Scientist: What surface of the target does this binder cover?

Colleague: A hydrophobic patch on helices, together with nearby strands and loops bearing aromatic and acidic side chains. The target is a polymerase nucleotidyl transferase domain-containing protein from the Bacteroidota/Chlorobiota group. Every structure and outcome here is computed, and none of these binders has been made or tested.

Scientist: The target sequence is: MTKTDVIDRIRAHEADLRQLGLRSLMLFGSMARGTATPASDVDFLYEFEENEATLEHFLELKALLETLLGCSVDLVSNRYASPHFRRSIRGQLERVL

The 80-residue minibinder that serves as our initial baseline is: QRSKEEYNKKIDEIEEEVKKQGPLTPEEQEAIRLMREAVDNKKTRKEKVEAGIKIYKTLKDKEPNKPFIEKLEEFVFYLQ

The predicted pose of the binder on its target:
């Protein structure tokens, strides 16, 4: 599954994702860099709309993305990501939503 | 991502905040203990997050209306 396939599948379900309160979704990691293997998770940096950041919405987001992509998804909160983490992914981010 | 010391400082802050609202219940005390176990250096970030989710679900089932529930959500986001 290519980066373009990931992006296209997610965008096809944008309305469902927005309904969970998702503000933005950025691809990073091995998929974004073009080094993903079949065993790789797909990594996203996400942010919820104000007052939508509940653990229930997070769990629903993770489940929906895993269903759409048919593989494990690793989610990192843009709001809570550490400065060290932010530096480590600088230049890797690709906007999906 | 974060060091064990950083995570435990966050847990200390949560514990102190909850104590301001009254003594911890036995379930809250157990949740704090499990939060400190969850930040073990041997766990990956994903394992820490899954442990945090389990602690949240367990406490919410027993004490759904406690302010600590919101602090547990914050903790799970902080683990990411």
């Amino acid at each position: 599954m290519t980066k373009t396939d990931v992006i296209d599948r997610i965008r096809a379900h944008e309305a469902d994702l927005r309904q969970l309160g998702l503000r933005s979704l950025m691809l990073f990691g091995s998929m974004a860099r073009g080094t993903a293997t079949p065993a790789s998770d797909v990594d996203f940096l996400y942010e919820f709309e104000e007052n939508e950041a509940t653990l229930e919405h997070f769990l629903e987001l993770k489940a929906l993305l895993e269903t759409l992509l048919g593989c494990s998804v690793d989610l990192v909160s843009n709001r809570y990501a550490s400065p060290h983490f932010r530096r480590s992914i600088r230049g890797q981010l690709e906007r999906v939503l | 991502q974060r060091s064990k010391e950083e995570y435990n400082k966050k847990i200390d802050e949560i514990e102190e905040e909850v104590k301001k609202q009254g003594p911890l219940t036995p379930e809250e005390q157990e949740a704090i203990r499990l939060m400190r176990e969850a930040v073990d250096n041997k766990k990956t970030r994903k394992e820490k997050v899954e442990a945090g989710i389990k602690i949240y679900k367990t406490l919410k089932d027993k004490e759904p209306n406690k302010p600590f529930i919101e602090k547990l959500e914050e903790f799970v986001f902080y683990l990411q």

What does a round of R2->H, Q21->L and Y56->F do to the binder?

Colleague: It scores far below the baseline. H2 keeps arginine's contacts with target Y80 and S82, F56 still meets target L55, and position 21 stays off the interface. Binder Q80 loses its hydrogen bond to the target S77 backbone, but no single substitution can be blamed.

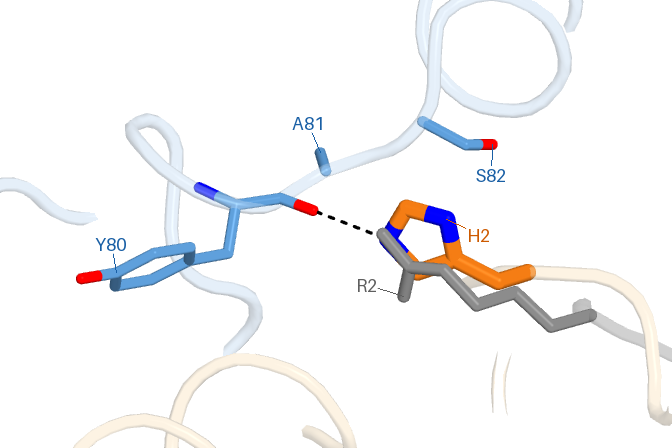
R2->H beside target Y80, A81 and S82, with the old side chain gray, the new one orange and target residues blue. Each close-up shows one of several predicted models, with close polar atoms joined by dashes; only those that persist from model to model count as bonds in the text.

Scientist: What about reversing a charge with E50->K?

Colleague: Predicted affinity is essentially unchanged, so E50 stays. This helix 3 glutamate only grazes target K62, and lysine finds no lasting partner.

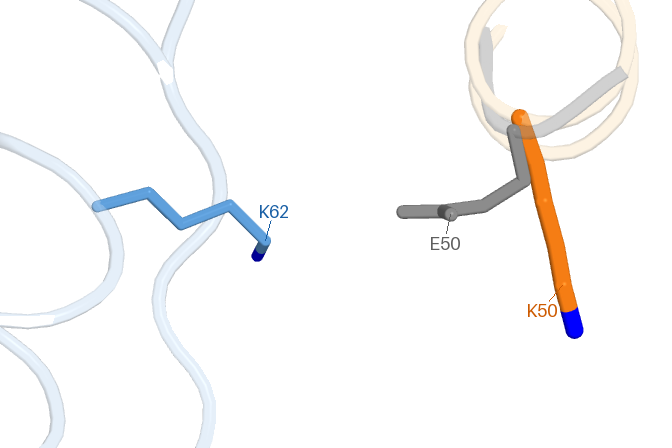
E50->K near target K62.

Scientist: And Y56->L, I69->F and F77->N together?

Colleague: They come out far behind in the prediction, with no reliable binding pose. Binder I69 has no steady target contact, but Y56 rests on target L55, and F77 nestles among target A53, T54, F58 and Y80. Removing both rings probably strips away important hydrophobic packing.

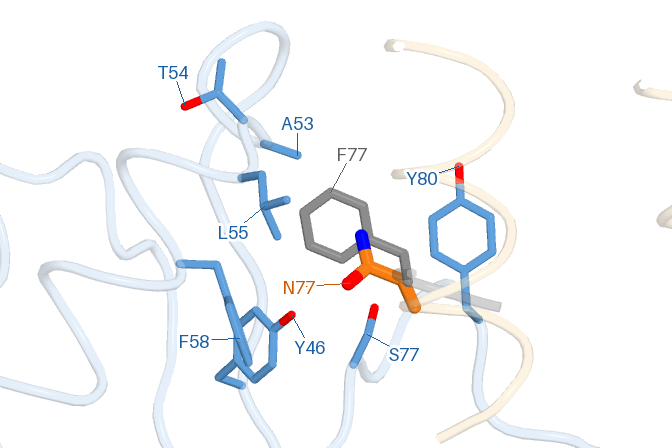
F77->N laid onto the earlier pose, among target A53, T54, F58 and Y80.

Scientist: How does I53->W fare?

Colleague: It is predicted to bind much more weakly. Isoleucine on helix 3 touches target L59, while tryptophan also reaches L55. However, binder Q80 loses its bond to target S77, and binder E73 comes near the like-charged target E56. The bulky ring may shift the fit.

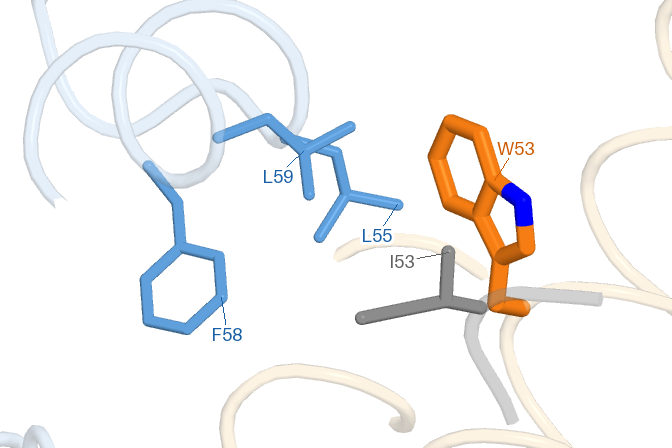
I53->W against target L55, F58 and L59.

Scientist: What happens with R45->K?

Colleague: It scores about level, and arginine is retained. Either side chain forms a salt bridge from helix 3 to target D74, suggesting that positive charge matters more here than exact shape.

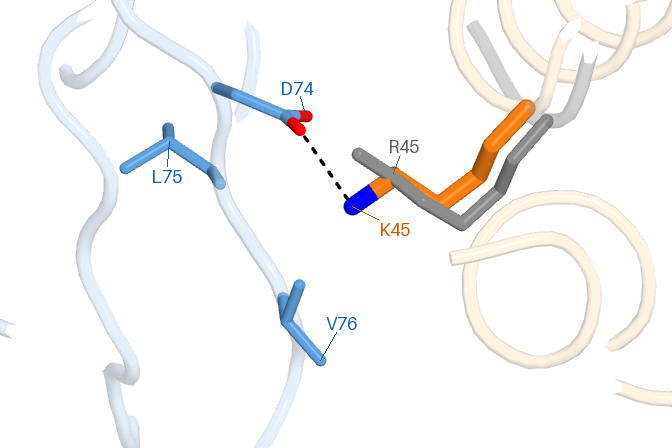
R45->K beside target D74, L75 and V76.

Scientist: What of a round combining Q1->N, Y56->F and Y78->F?

Colleague: Predicted affinity decreases. Q1 brushes target S82, and N1 adds only glancing contact with H84 and F85. Binder positions 56 and 78 keep their respective partners, target L55 and Y80. The contacts leave the decline unexplained, though both rounds containing Y56->F fall behind.

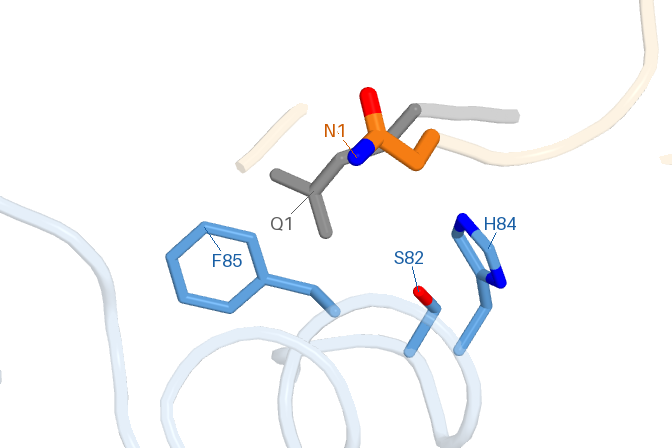
Q1->N near target S82, H84 and F85.

Scientist: And P64->E?

Colleague: That comes out ahead in the prediction and becomes the baseline. Neither residue has a steady target contact, although binder F77 now also meets target L55. Both positions lie in helix 4, so replacing the rigid proline may let that helix settle differently.

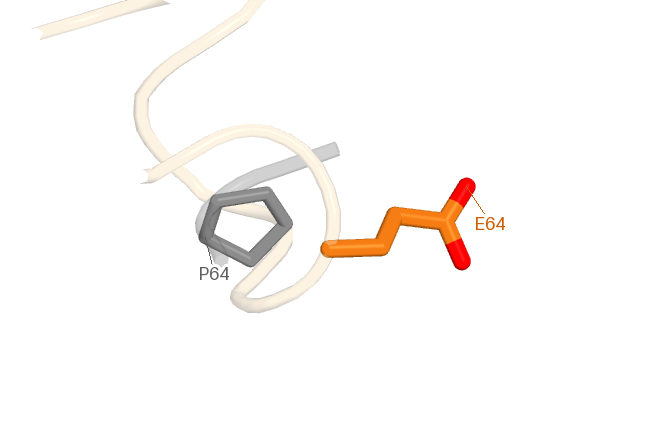
P64->E with the old binder laid onto the new pose and no target residue close enough to draw.

Scientist: From that baseline, what does I53->L do?

Colleague: The prediction hardly moves, so I53 remains. Leucine extends the contact from target L59 to L55 and F58, showing that touching more residues need not improve a design.

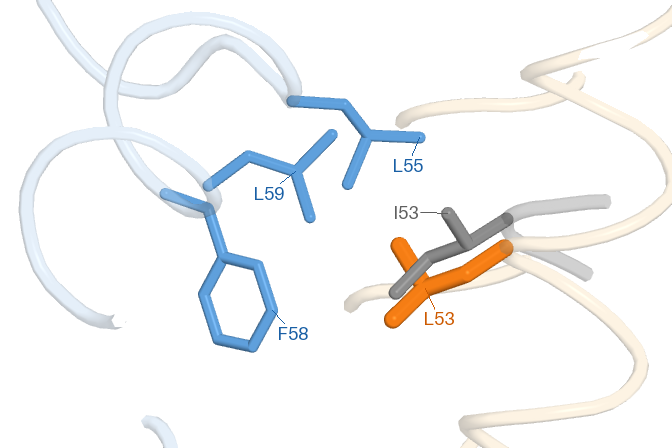
I53->L against target L55, F58 and L59.

Scientist: How about F77->M?

Colleague: Predicted affinity decreases sharply. Methionine holds on to target F58 and Y80 but loses A53, T54 and L55. Since it is also hydrophobic, this lone substitution suggests that the pocket needs the breadth of phenylalanine's flat ring.

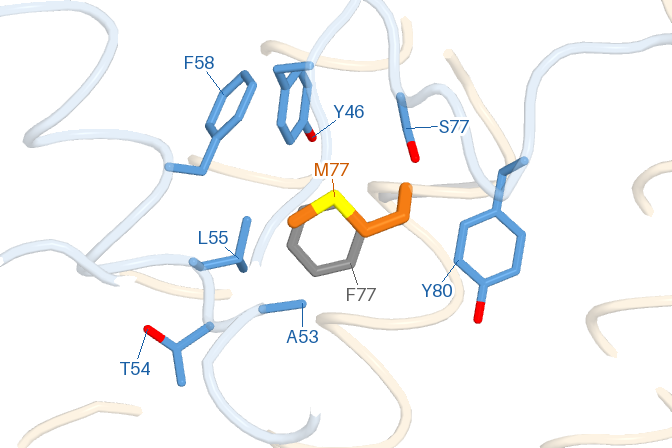
F77->M among target A53, T54, L55, F58 and Y80.

Scientist: What comes of S3->Y, I53->K and F77->N?

Colleague: The variant scores far below the baseline and cannot be placed with confidence. Binder S3 has no lasting partner, whereas I53 covers target L59 and F77 fills the pocket by target F58. Charged or polar replacements probably suit those greasy surfaces poorly, though their effects cannot be separated.

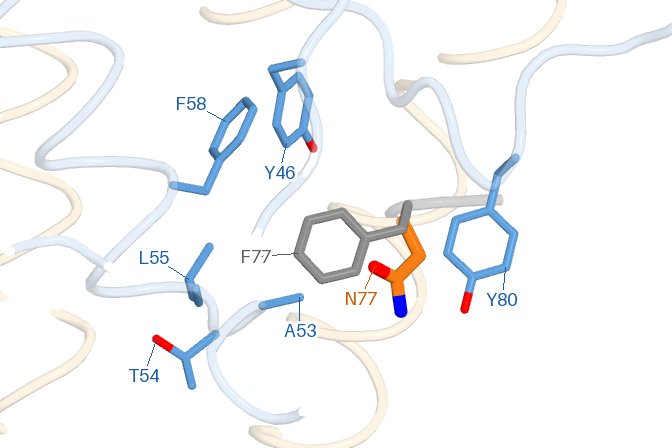
F77->N among target A53, T54, L55, F58 and Y80.

Scientist: And a round of R2->Y, K57->L and E74->Q?

Colleague: It is predicted to bind about as tightly, and none is kept. Y2 preserves the hydrogen bond to the target Y80 backbone and adds contact with S82. L57 gives up a faint touch on target L59, while Q74 skims target Y80 as glutamate does.

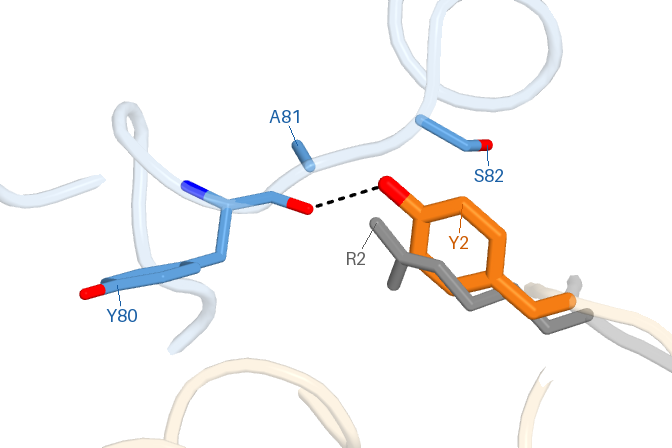
R2->Y beside target Y80, A81 and S82.

Scientist: What about R45->Y, E74->I and F77->Y?

Colleague: They fall far behind in the prediction, leaving the pose uncertain. Binder position 45 loses the charge that pairs with target D74, and position 77 brings a hydroxyl to a largely hydrophobic pocket. Either could hurt, as could replacing E74 at the edge of target Y80.

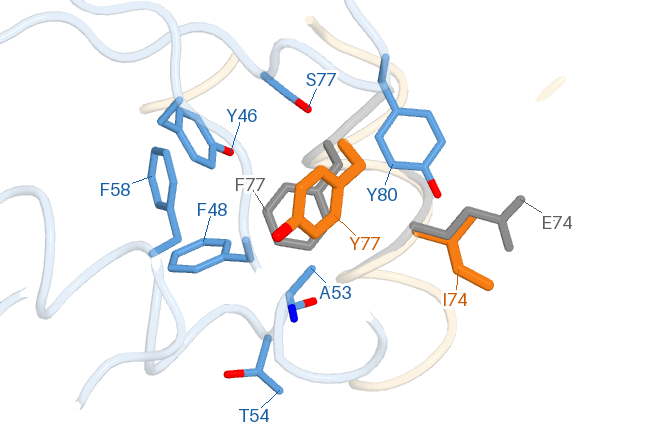
F77->Y and E74->I near target Y46, F58 and Y80.

Scientist: How does L79->V compare?

Colleague: It scores much the same, so leucine stays. Neither side chain steadily engages the target from this spot on helix 4.

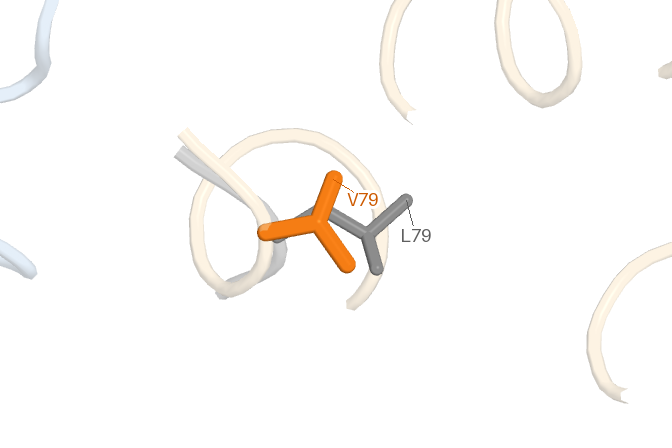
L79->V, with no target residue close enough to draw.

Scientist: And Y56->E?

Colleague: Much weaker binding is predicted. Tyrosine on helix 3 covers target L55 and L59, but glutamate reaches only L55. Binder E73 loses its contact with target T54 and its hydrogen bond to the L55 backbone, and binder F77 also parts from L55. A charge against these leucines seems to unsettle the neighbouring interface.

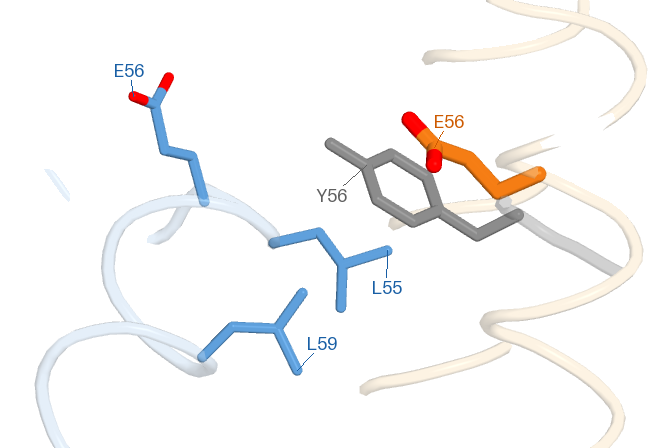
Binder Y56->E beside target L55, E56 and L59.

Scientist: What do Q1->W, R2->L and Y56->I give?

Colleague: A design that scores far below the baseline, without a dependable pose. It replaces the arginine bonded to target Y80, the ring over target L55 and L59, and the glutamine skimming target S82. Which substitution matters most is unresolved.

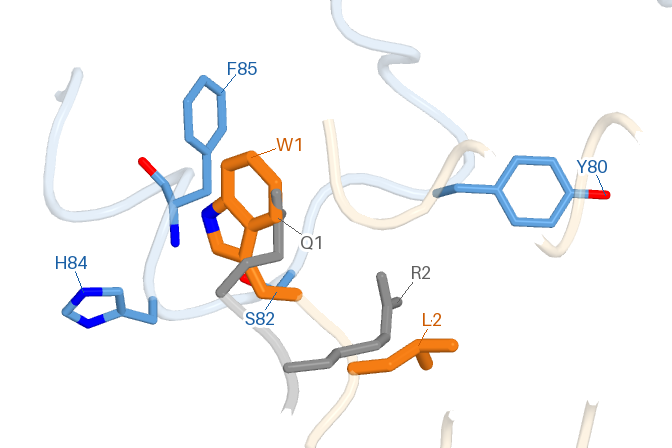
Q1->W and R2->L laid onto the earlier pose, near target Y80, S82, H84 and F85.

Scientist: What about Q1->N, R2->H and V18->L?

Colleague: Predicted affinity increases, and all three enter the baseline. Where Q1 only brushes target S82, N1 hydrogen-bonds to its backbone and side chain and leans on target F85. H2 keeps the bond to target Y80 and adds contact with S82, while position 18 in helix 1 stays off the interface. A better anchored N-terminus is a plausible cause, but Q1->N and R2->H each appear in an earlier losing round, so the credit belongs to the combination.

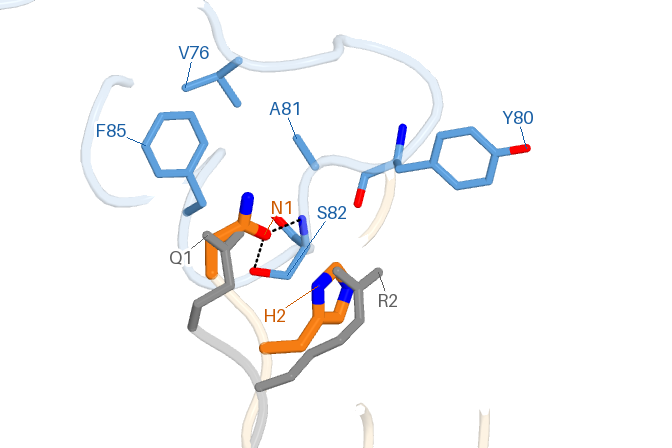
Q1->N and R2->H beside target Y80, S82 and F85.

Scientist: From there, how do N1->Q, I53->K and Y56->A fare?

Colleague: They come out far behind in the prediction, and no trustworthy pose emerges. The binder gives up the asparagine bonded to target S82 and hydrophobic cover for target L55 and L59, probably disturbing both areas at once.

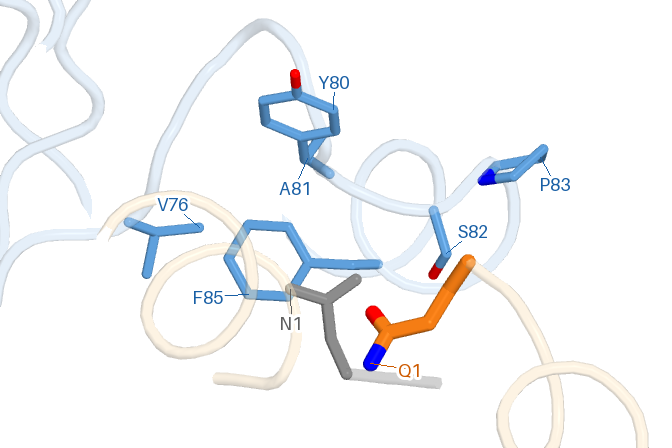
N1->Q laid onto the earlier pose, near target Y80, S82 and F85.

Scientist: And Y78->F?

Colleague: Predicted affinity holds roughly steady, so Y78 stays. Either ring on helix 4 lies against target Y80, and the hydroxyl appears dispensable.

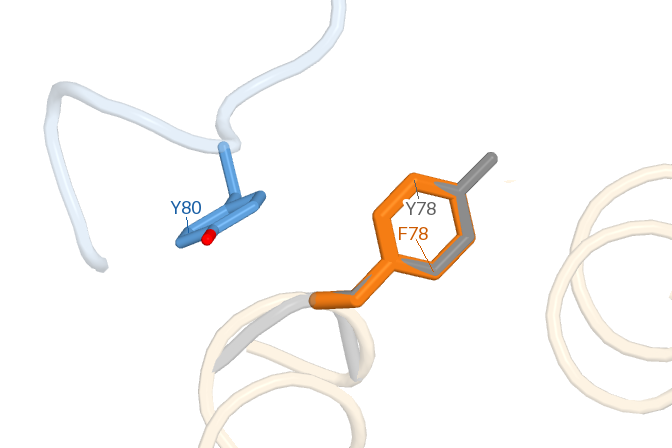
Y78->F against target Y80.

Scientist: Which design is best overall?

Colleague: The one carrying Q1->N, R2->H, V18->L and P64->E, which scores far above the start and has a confidently predicted interface. Its sequence is: NHSKEEYNKKIDEIEEELKKQGPLTPEEQEAIRLMREAVDNKKTRKEKVEAGIKIYKTLKDKEENKPFIEKLEEFVFYLQ

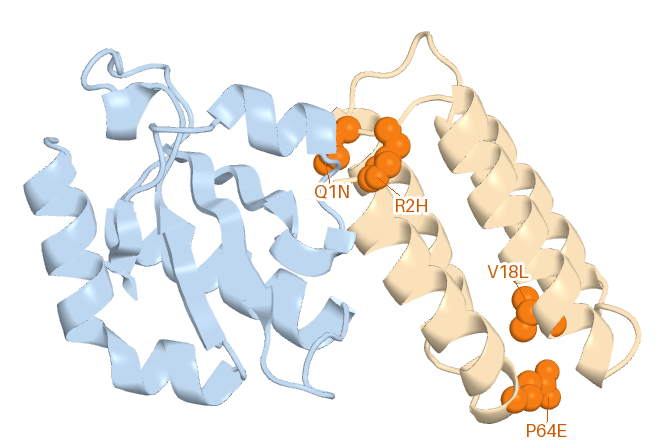
The whole final complex, with the target pale blue, the binder pale orange and side chains that differ from the start as orange spheres.

Scientist: So what does this target want from a binder?

Colleague: The predictions favor close hydrophobic cover of target L55, F58, L59 and Y80. On the binder, that means phenylalanine at 77, tyrosine at 56, isoleucine or leucine at 53, and support from V76 and an aromatic ring at 78.

Around that core, they favor polar anchors. Binder arginine or lysine at 45 pairs with target D74, and binder K46 with target D41. Binder E73 hydrogen-bonds to target L55, and binder Q80 to target Y46 and S77, though binder positions 46, 73, 76 and 80 are never varied. Binder N1 and H2, introduced along with L18, hold the target loop around S82, and glutamate is preferred to proline at 64 despite making no steady contact.

The predictions argue against methionine at 77, tryptophan at 53 and glutamate at 56. Every variant that replaces F77 or Y56 falls behind, so those are the side chains to preserve first.